# Reading a nanobody interface on a pneumococcal HIT family protein, replacement by replacement

## How the starting design sat

The target was a HIT family protein from Streptococcus pneumoniae, possibly one domain of it. This family is named for its histidine triad motif, and two target histidines, His86 and His88, lay inside the surface discussed here. The binder was a nanobody of 120 residues.

Target: MNDTNKNQYFVYEFDTSFVEMSYSQFFEGYCILFSKEPYPSLSDMPMEFRKEFLMEMSILGDAMLEVLNAYRINYDILGNSTPVLHAHLFPRYMWKRKREEKL

Starting binder: DVQLVESGGGLVQPGGSLRLSCAASGDISHAIYVGWYRQAPGKQRELVATIVGRFRPLYADSVKGRFTISRDNAKNTVYLQMNSLRPEDTAVYYCNALFLDPDPEEVDYWGQGTLVTVSS

Backbone model:
Amino acid sequence: MNDTNKNQYFVYEFDTSFVEMSYSQFFEGYCILFSKEPYPSLSDMPMEFRKEFLMEMSILGDAMLEVLNAYRINYDILGNSTPVLHAHLFPRYMWKRKREEKL
Amino acid sequence: DVQLVESGGGLVQPGGSLRLSCAASGDISHAIYVGWYRQAPGKQRELVATIVGRFRPLYADSVKGRFTISRDNAKNTVYLQMNSLRPEDTAVYYCNALFLDPDPEEVDYWGQGTLVTVSS
Repeated sequence: MNDTNKNQYFVYEFDTSFVEMSYSQFFEGYCILFSKEPYPSLSDMPMEFRKEFLMEMSILGDAMLEVLNAYRINYDILGNSTPVLHAHLFPRYMWKRKREEKL
Repeated sequence: DVQLVESGGGLVQPGGSLRLSCAASGDISHAIYVGWYRQAPGKQRELVATIVGRFRPLYADSVKGRFTISRDNAKNTVYLQMNSLRPEDTAVYYCNALFLDPDPEEVDYWGQGTLVTVSS
């Protein structure tokens, strides 16, 4: 039986992508941005679509900075075998900065 | 570790139906995606259907309109309803789920597969 609406997290749609706020106890405020079309990588995206997707990713990052009181967004595009390109957006917080300064 | 176990495969005539199930040993509600792949003898494994994020199904063109993916997070189970089956749907069907671990790294889990044979 399908459980529609169990995913009550914030979801937003852009023209070429959609956003889910992934609930994770490890990554506060973390979002995933999914391509609406089934391109497995950035390099597989037609250039016009790719430009729009990357613009949408940056707009999401800016919104997250404004809302979450984060000092930086880390953008990770991973996946060797994914059917749909997605980006992980990790907000970084000042109260966690000591570990990052070791880098 | 998450274990995925497929069931529901078998022999069916063209035009028939099967329902595949994938039972997960761990919580799949936070998977980046869950889905079904298939591999016919001598061919590369191909995507059949996936749920992208929490609700968005995606189908290979060859199965669109005939197959329906769904999941029941309370039962930790993913389903593939296969209707109007054709001989070219004959394959081993694999369940797959992708997670993000705390490092973070993406981790794929795969079932061992269930055979579907469509033959008159």

Every structure, contact and ranking below came from a model's prediction; none was measured in a laboratory.

In the starting model, all three binder loops touched the target. From CDR1, Ile32 sat against target Phe34, His86 and His88, while Tyr33 lay on Thr82 and Pro83. From CDR2, Val52 rested on Phe18, Phe34 and Val84, Arg54 reached Tyr9 and Glu20, and Arg56 formed a salt bridge with Glu13. From CDR3, Leu100 filled a greasy area made by Tyr30, His88 and Phe90, Pro104 covered Phe27 and Phe90, and Glu106 hydrogen-bonded to both histidines. The site was therefore mostly aromatic and aliphatic, with a few polar spots that needed a partner.

Each design below was compared with the incumbent, meaning the best design up to that point.

## The rim: CDR2 tip, CDR3 base and CDR1

The first design carried two replacements, arginine 54 to isoleucine and leucine 98 to asparagine. Arg54 lay on target Tyr9 and Glu20, with its backbone hydrogen-bonded to Glu20; Leu98 only grazed His86. The pair was a better predicted binder and became the incumbent. Ile54 kept all of the arginine's contacts, and Asn98 made no lasting contact of its own. Elsewhere, Glu106 and Asp108 each lost a hydrogen bond, so the contacts do not explain the gain, and it cannot be assigned to either replacement.

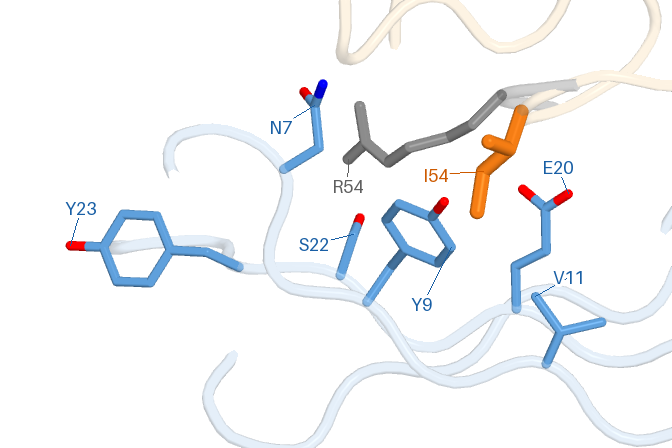
Arginine 54 to isoleucine, with the old side chain in gray, the new one in orange and target residues, including Tyr9 and Glu20, in blue. Throughout, dashed lines are the polar contacts of just the one model drawn; the text goes by what most predictions agree on, which may be fewer bonds.

Next came histidine 30 to asparagine, in CDR1. His30 lightly brushed target Ser22 and Tyr23. The replacement left predicted binding about where it was, and His30 stayed. Asn30 merely brushed a different residue, Asn7. With so little contact before or after, there was probably not much to win or lose.

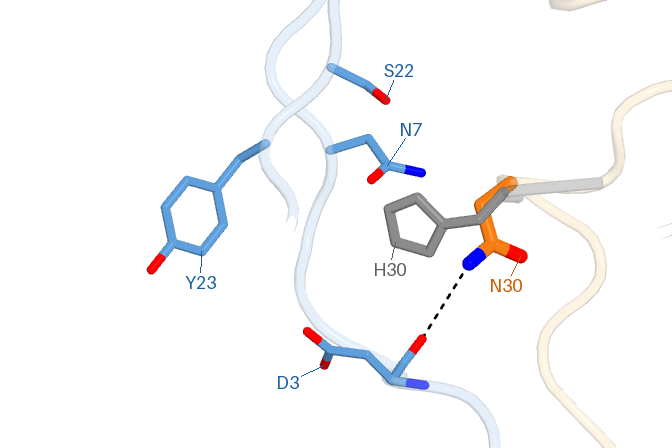
Histidine 30 to asparagine, shown with target Asn7, Ser22 and Tyr23.

Tyrosine 33 to serine followed, also in CDR1. The tyrosine ring covered target Thr82 and Pro83. This replacement was predicted to stabilize the complex, and Ser33 was carried forward. Serine gave up Pro83 but hydrogen-bonded to Thr82. Around it, Ile32 now touched Thr82, Thr50 touched Pro83, and the side chain of Tyr37 hydrogen-bonded to the backbone of Ser81. A plausible reading is that the smaller residue made room for its neighbours to come closer.

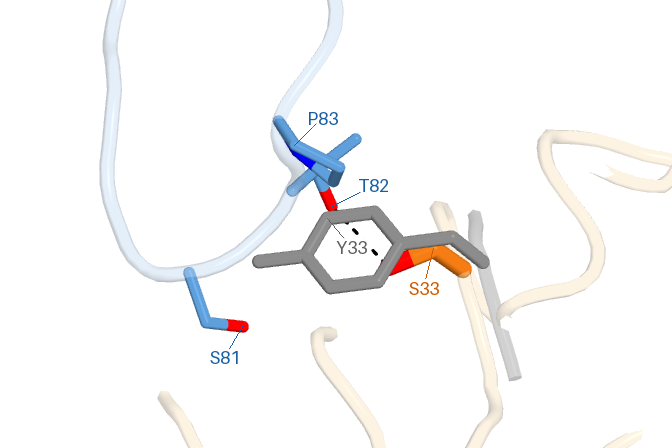
Tyrosine 33 to serine, shown with target Ser81, Thr82 and Pro83.

## The center: Val52, Asn98 and Ile32

Valine 52 to glutamate tested the middle of CDR2, where the valine sat against target Phe34 and Val84. The design was a far poorer predicted binder, so Val52 was kept. Glu52 still touched both residues, but Ile32 and Ser33 lost their contacts with Thr82. The likely problem was a negative charge held against a hydrophobic patch that offered it no partner.

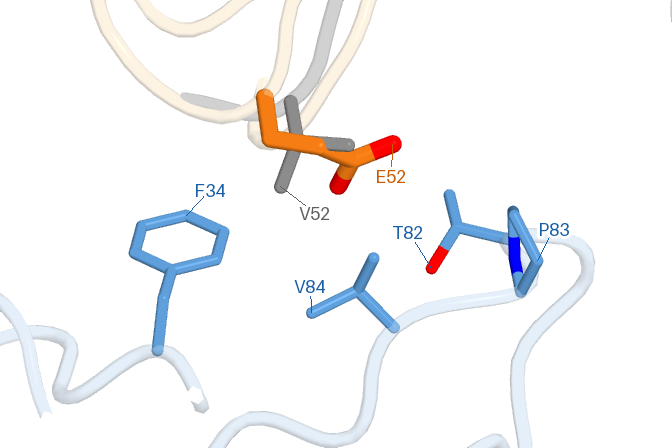
Valine 52 to glutamate, shown with target Phe34, Thr82, Pro83 and Val84.

Asparagine 98 to leucine put back the starting residue at that CDR3 position, this time on its own. In the incumbent, Asn98 had come to hydrogen-bond to target Thr82. Leucine was predicted to destabilize the complex, and asparagine stayed. Leu98 lay on Thr82 without the hydrogen bond, and the contacts of Ile32 and Ser33 with Thr82 disappeared too. Glu106 did gain a bond to the backbone of Gly79. Leucine probably fell short because it cannot satisfy a polar threonine.

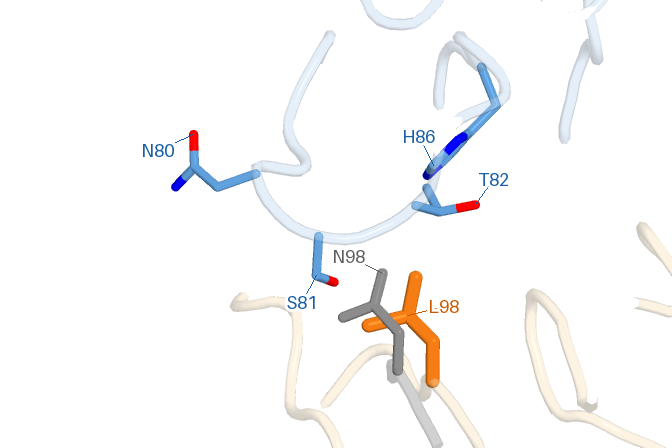
Asparagine 98 to leucine, shown with target Asn80, Ser81, Thr82 and His86.

Valine 52 to asparagine returned to the CDR2 position facing Phe34 and Val84, now with a polar side chain that carries no charge. It was predicted to destabilize the complex by a large margin, and the incumbent stood. Asn52 touched the same two residues, while hydrogen bonds from Asn96, Glu106 and Asp108 to Ser81 and Asn80 were lost. Polarity alone, without charge, seemed to be a poor match for this patch.

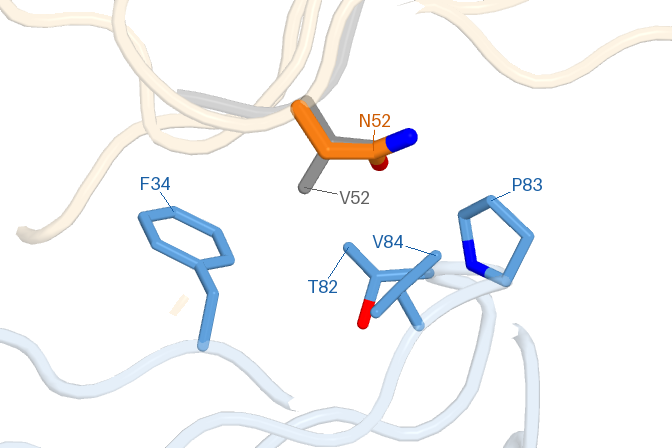
Valine 52 to asparagine, shown with target Phe34, Thr82, Pro83 and Val84.

Isoleucine 32 to valine was the mildest change in size, trimming one carbon in CDR1. Ile32 touched five target residues: Ile32, Phe34, Thr82, His86 and His88. The shorter side chain made a far poorer predicted binder, and isoleucine was retained. Val32 kept four of those contacts and lost His88. The missing carbon probably left this crowded spot less well filled, though one lost contact seems a small cause for so large a drop.

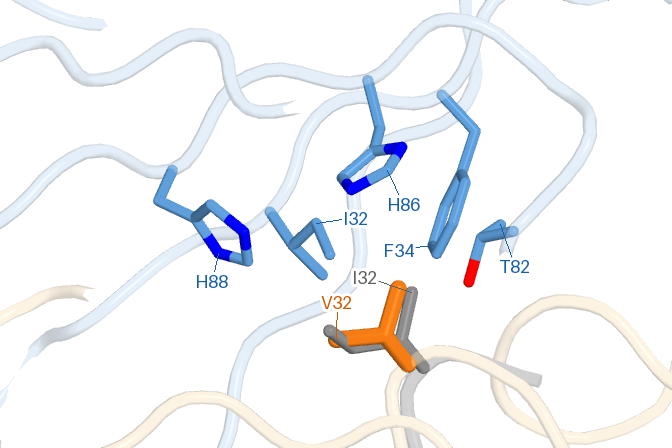
Isoleucine 32 to valine, shown with target Ile32, Phe34, Thr82, His86 and His88.

## Around the center: CDR3 turn, CDR2 base and CDR1 edge

Proline 104 to glycine changed the CDR3 turn. The proline lay on target Phe27, Phe90 and Leu103. The design was a better predicted binder, and Gly104 joined the incumbent. On paper the interface shrank: glycine only skimmed Phe27, Asp76, Leu78 and Phe90, and Asn96 and Glu106 lost hydrogen bonds to Ser81 and Asn80, while Asn98 gained contact with Ser81. The contacts do not account for the gain; glycine's greater flexibility may have let the loop settle better.

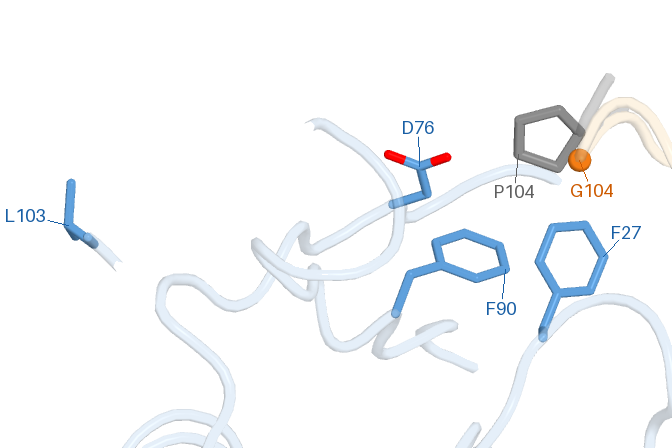
Proline 104 to glycine, shown with target Asp76, Phe27, Phe90 and Leu103.

Threonine 50 to arginine came at the base of CDR2, where the threonine touched target Pro83. Arginine made a poorer predicted binder, and Thr50 stayed. Arg50 also touched Pro83 and nothing else, although Phe55 nearby gained Phe18. A long, charged side chain probably paid a price here without finding a polar partner.

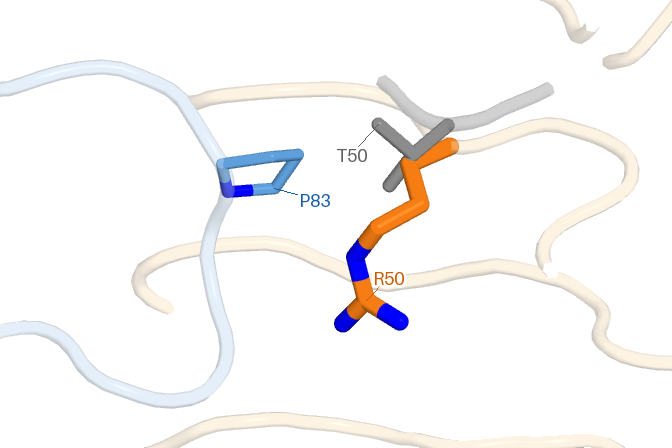
Threonine 50 to arginine, shown with target Pro83.

Glutamate 106 to aspartate kept the charge but shortened the side chain by one carbon. Glu106 lay on target Leu78 and hydrogen-bonded to His86 and His88. The replacement was predicted to destabilize the complex, so the glutamate remained. Asp106 bonded to Asn80 instead, and Asn96 and Asp108 picked up bonds to Ser81, yet both histidine bonds were gone. The shorter acid likely could not reach the histidines, and the new bonds did not make up for them.

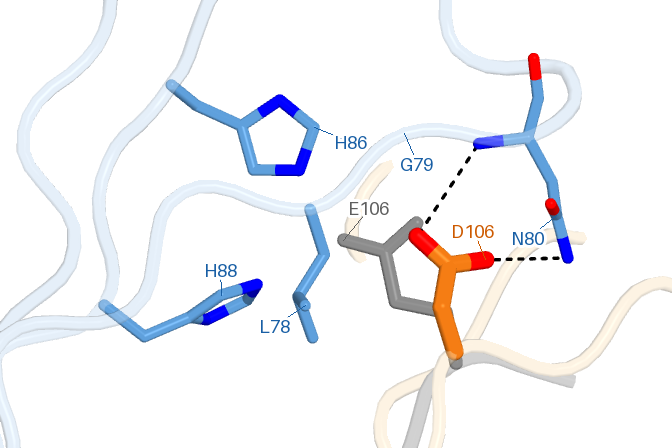
Glutamate 106 to aspartate, shown with target Leu78, Gly79, Asn80, His86 and His88.

Serine 29 to arginine lay at the outer edge of CDR1, where the serine hardly met target Tyr9. The predicted ranking hardly moved, and Ser29 was kept. The backbone of Arg29 hydrogen-bonded to Tyr9, but the long side chain itself held no steady contact. That would fit an exposed edge where side-chain identity matters little.

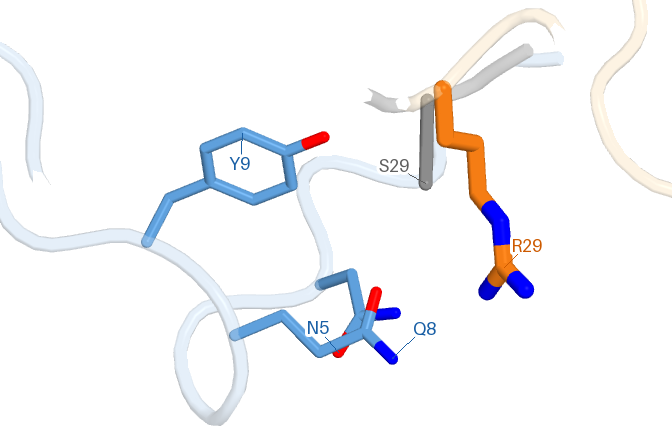
Serine 29 to arginine, shown with target Asn5, Gln8 and Tyr9.

## Arg56, Glu106 and the center revisited

The next design joined arginine 56 to asparagine with glycine 104 to phenylalanine. By now Arg56 rested on target Phe18, and its side chain hydrogen-bonded to the backbone of Ser35 and Lys36; Gly104 only skimmed its surroundings. Together they gave a poorer predicted binder, and neither was adopted. Phe104 regained firm contact with Phe27 and Phe90, while Asn56 kept Phe18 but lost both hydrogen bonds. The lost bonds may have mattered, but this pairing cannot say which replacement did the harm.

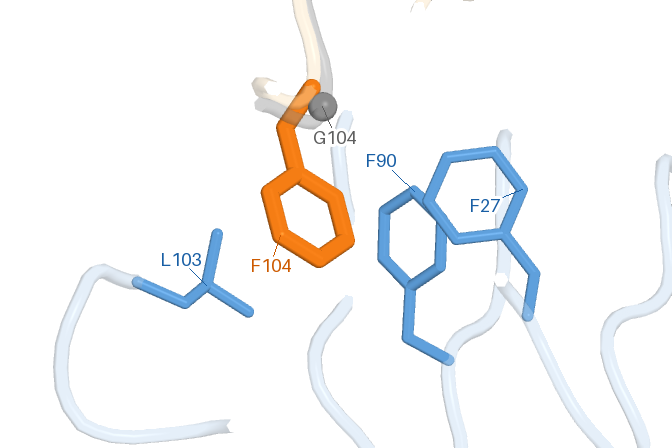
Glycine 104 to phenylalanine, shown with target Phe27, Phe90 and Leu103.

Arginine 56 to lysine then changed that CDR2 position alone, keeping the positive charge. At stake were the contact with Phe18 and the bonds to the backbone of Ser35 and Lys36. Lysine was a poorer predicted binder, and the arginine stayed. Lys56 held no steady contact with the target at all. Positive charge by itself was evidently not enough to replace what arginine did there.

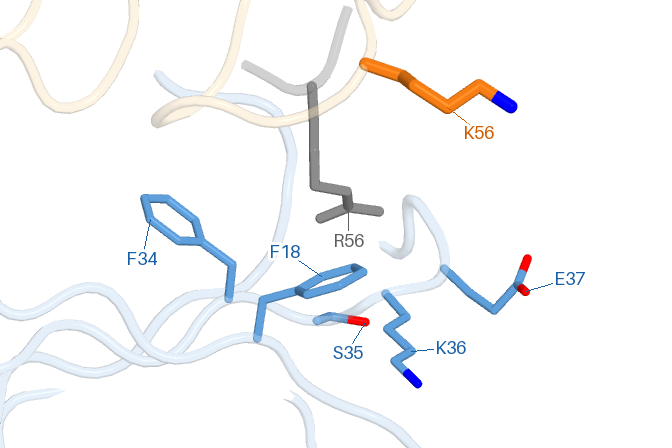
Arginine 56 to lysine, shown with target Phe18, Phe34, Ser35, Lys36 and Glu37.

Glutamate 106 to valine removed the acid that met target Leu78, His86 and His88. The complex was predicted to be destabilized severely, and Glu106 was kept. Val106 held on to Leu78 and gained Asn80, partly through a backbone hydrogen bond, but it had nothing to offer the histidines. Leu100 also lost His88. The likely cause was two polar histidines left without their partner.

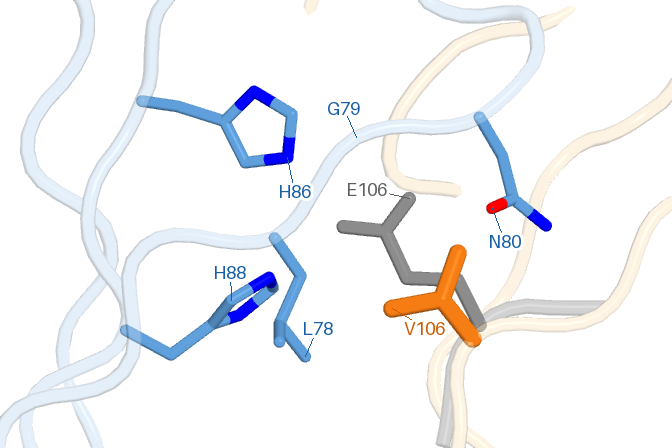
Glutamate 106 to valine, shown with target Leu78, Gly79, Asn80, His86 and His88.

Two enlargements came together next: serine 33 to leucine and leucine 58 to phenylalanine. Ser33 touched and hydrogen-bonded to target Thr82; Leu58 lay on Pro38 and Pro83. The pair was a far poorer predicted binder, and the incumbent was unchanged. The whole binder shifted on the target. Leu33 covered Thr82 and Pro83, Phe58 covered Lys36, Pro38 and Val84, and Asn98 lost its contacts with Ser81 and Thr82. Added bulk may have forced the shift, but the blame cannot be divided between the two.

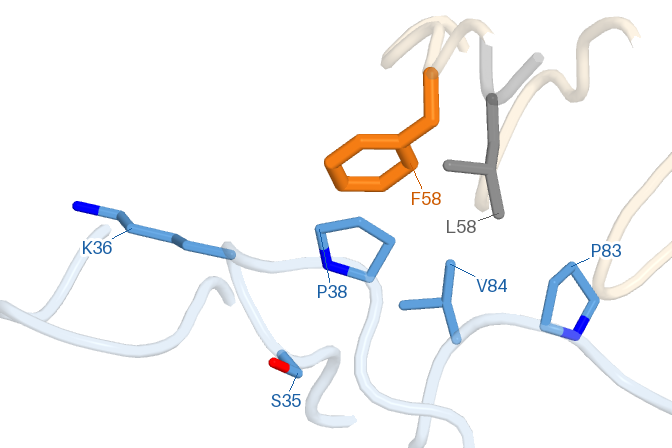
Leucine 58 to phenylalanine, shown with target Ser35, Lys36, Pro38, Pro83 and Val84.

Valine 52 to arginine brought a positive charge to the patch of Phe34 and Val84. The outcome was a large predicted loss, and valine stayed. Arg52 actually gained contacts, touching Phe18 and hydrogen-bonding through its side chain to the backbone of Ser35. Meanwhile Leu58, Asn98 and Leu100 each lost one. A bulky charged group in a greasy setting probably cost more than its new bond returned.

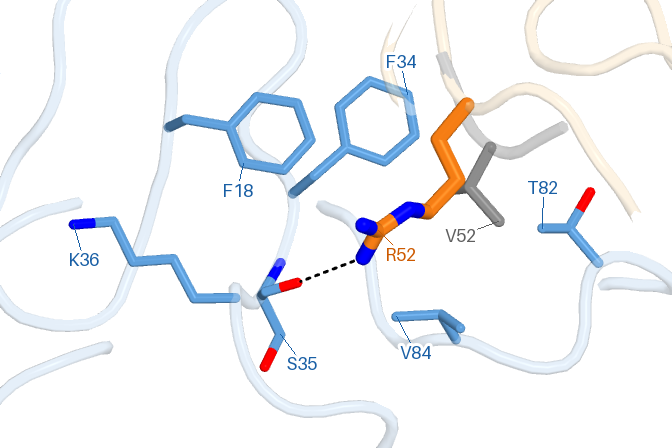
Valine 52 to arginine, shown with target Phe18, Phe34, Ser35, Lys36, Thr82 and Val84.

Arginine 56 to tyrosine offered an aromatic ring where arginine held Phe18 and the backbone of Ser35 and Lys36. The two came out about level in predicted binding, so the incumbent kept its arginine. Tyr56 touched Phe18 and Lys36 and retained a side-chain hydrogen bond to the backbone of Ser35. Phe55 gained neighbours, while Ile54 lost its backbone bond to Glu20. Tyrosine could probably stand in because it, too, combines a broad surface with a polar group.

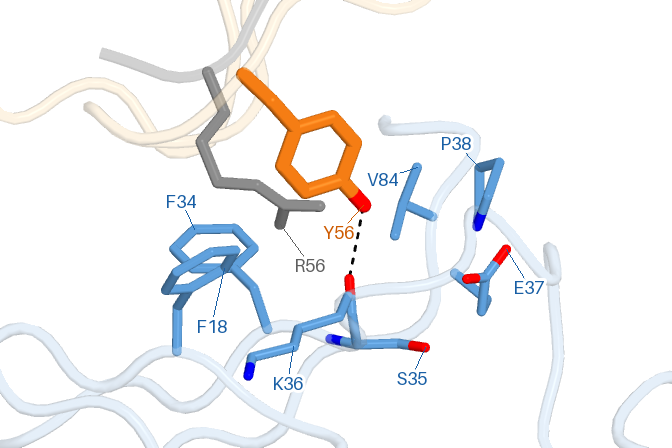
Arginine 56 to tyrosine, shown with target Phe18, Phe34, Ser35, Lys36, Glu37, Pro38 and Val84.

## The best design overall

The best design was the one reached with proline 104 to glycine. It differed from the start by four replacements, Ser33, Ile54, Asn98 and Gly104, and was a far better predicted binder than the starting design. Whether it binds in reality is unknown.

Final binder: DVQLVESGGGLVQPGGSLRLSCAASGDISHAISVGWYRQAPGKQRELVATIVGIFRPLYADSVKGRFTISRDNAKNTVYLQMNSLRPEDTAVYYCNANFLDPDGEEVDYWGQGTLVTVSS

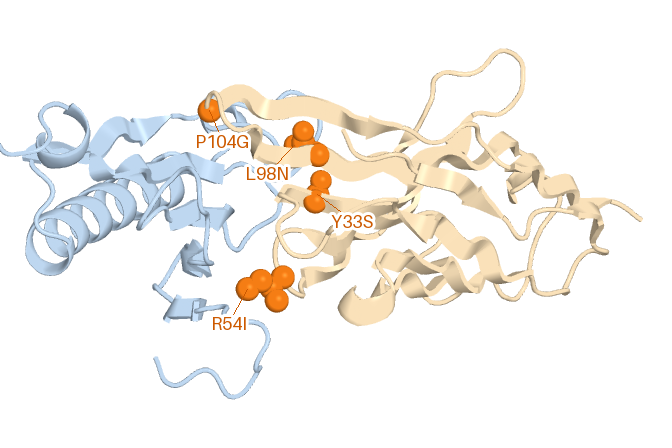
The whole final complex, with the target in pale blue, the binder in pale orange and the side chains that differ from the start as orange spheres.

## What this target wants from a binder

The predictions favor a greasy center with a few well-placed polar contacts. Position 52 should stay a compact hydrophobic residue: valine suited Phe34 and Val84, whereas glutamate, asparagine and arginine all cost a great deal. Position 32 wants the full size of isoleucine, since even valine fell far behind. Position 106 wants an acid long enough to reach His86 and His88; aspartate was worse and valine much worse.

Near Thr82, small or polar side chains did well. Serine beat tyrosine at position 33, and asparagine beat leucine at position 98 when tested alone. Leucine at 33 was tried only alongside phenylalanine at 58, so neither is settled. Position 56 favors a side chain that both covers Phe18 and hydrogen-bonds to the nearby backbone, as arginine and tyrosine did and lysine did not.

At position 104 glycine was preferred to proline for reasons the contacts leave open, and phenylalanine was seen only in a mixed design. Isoleucine at 54 arrived together with asparagine 98, so its own worth is unproven. Positions 29 and 30 tolerated change and promise little. Above all, the predictions advise against putting charge where only hydrophobic residues wait, as at 52 and beside Pro83 at 50, and against counting contacts alone: several poorer designs gained some.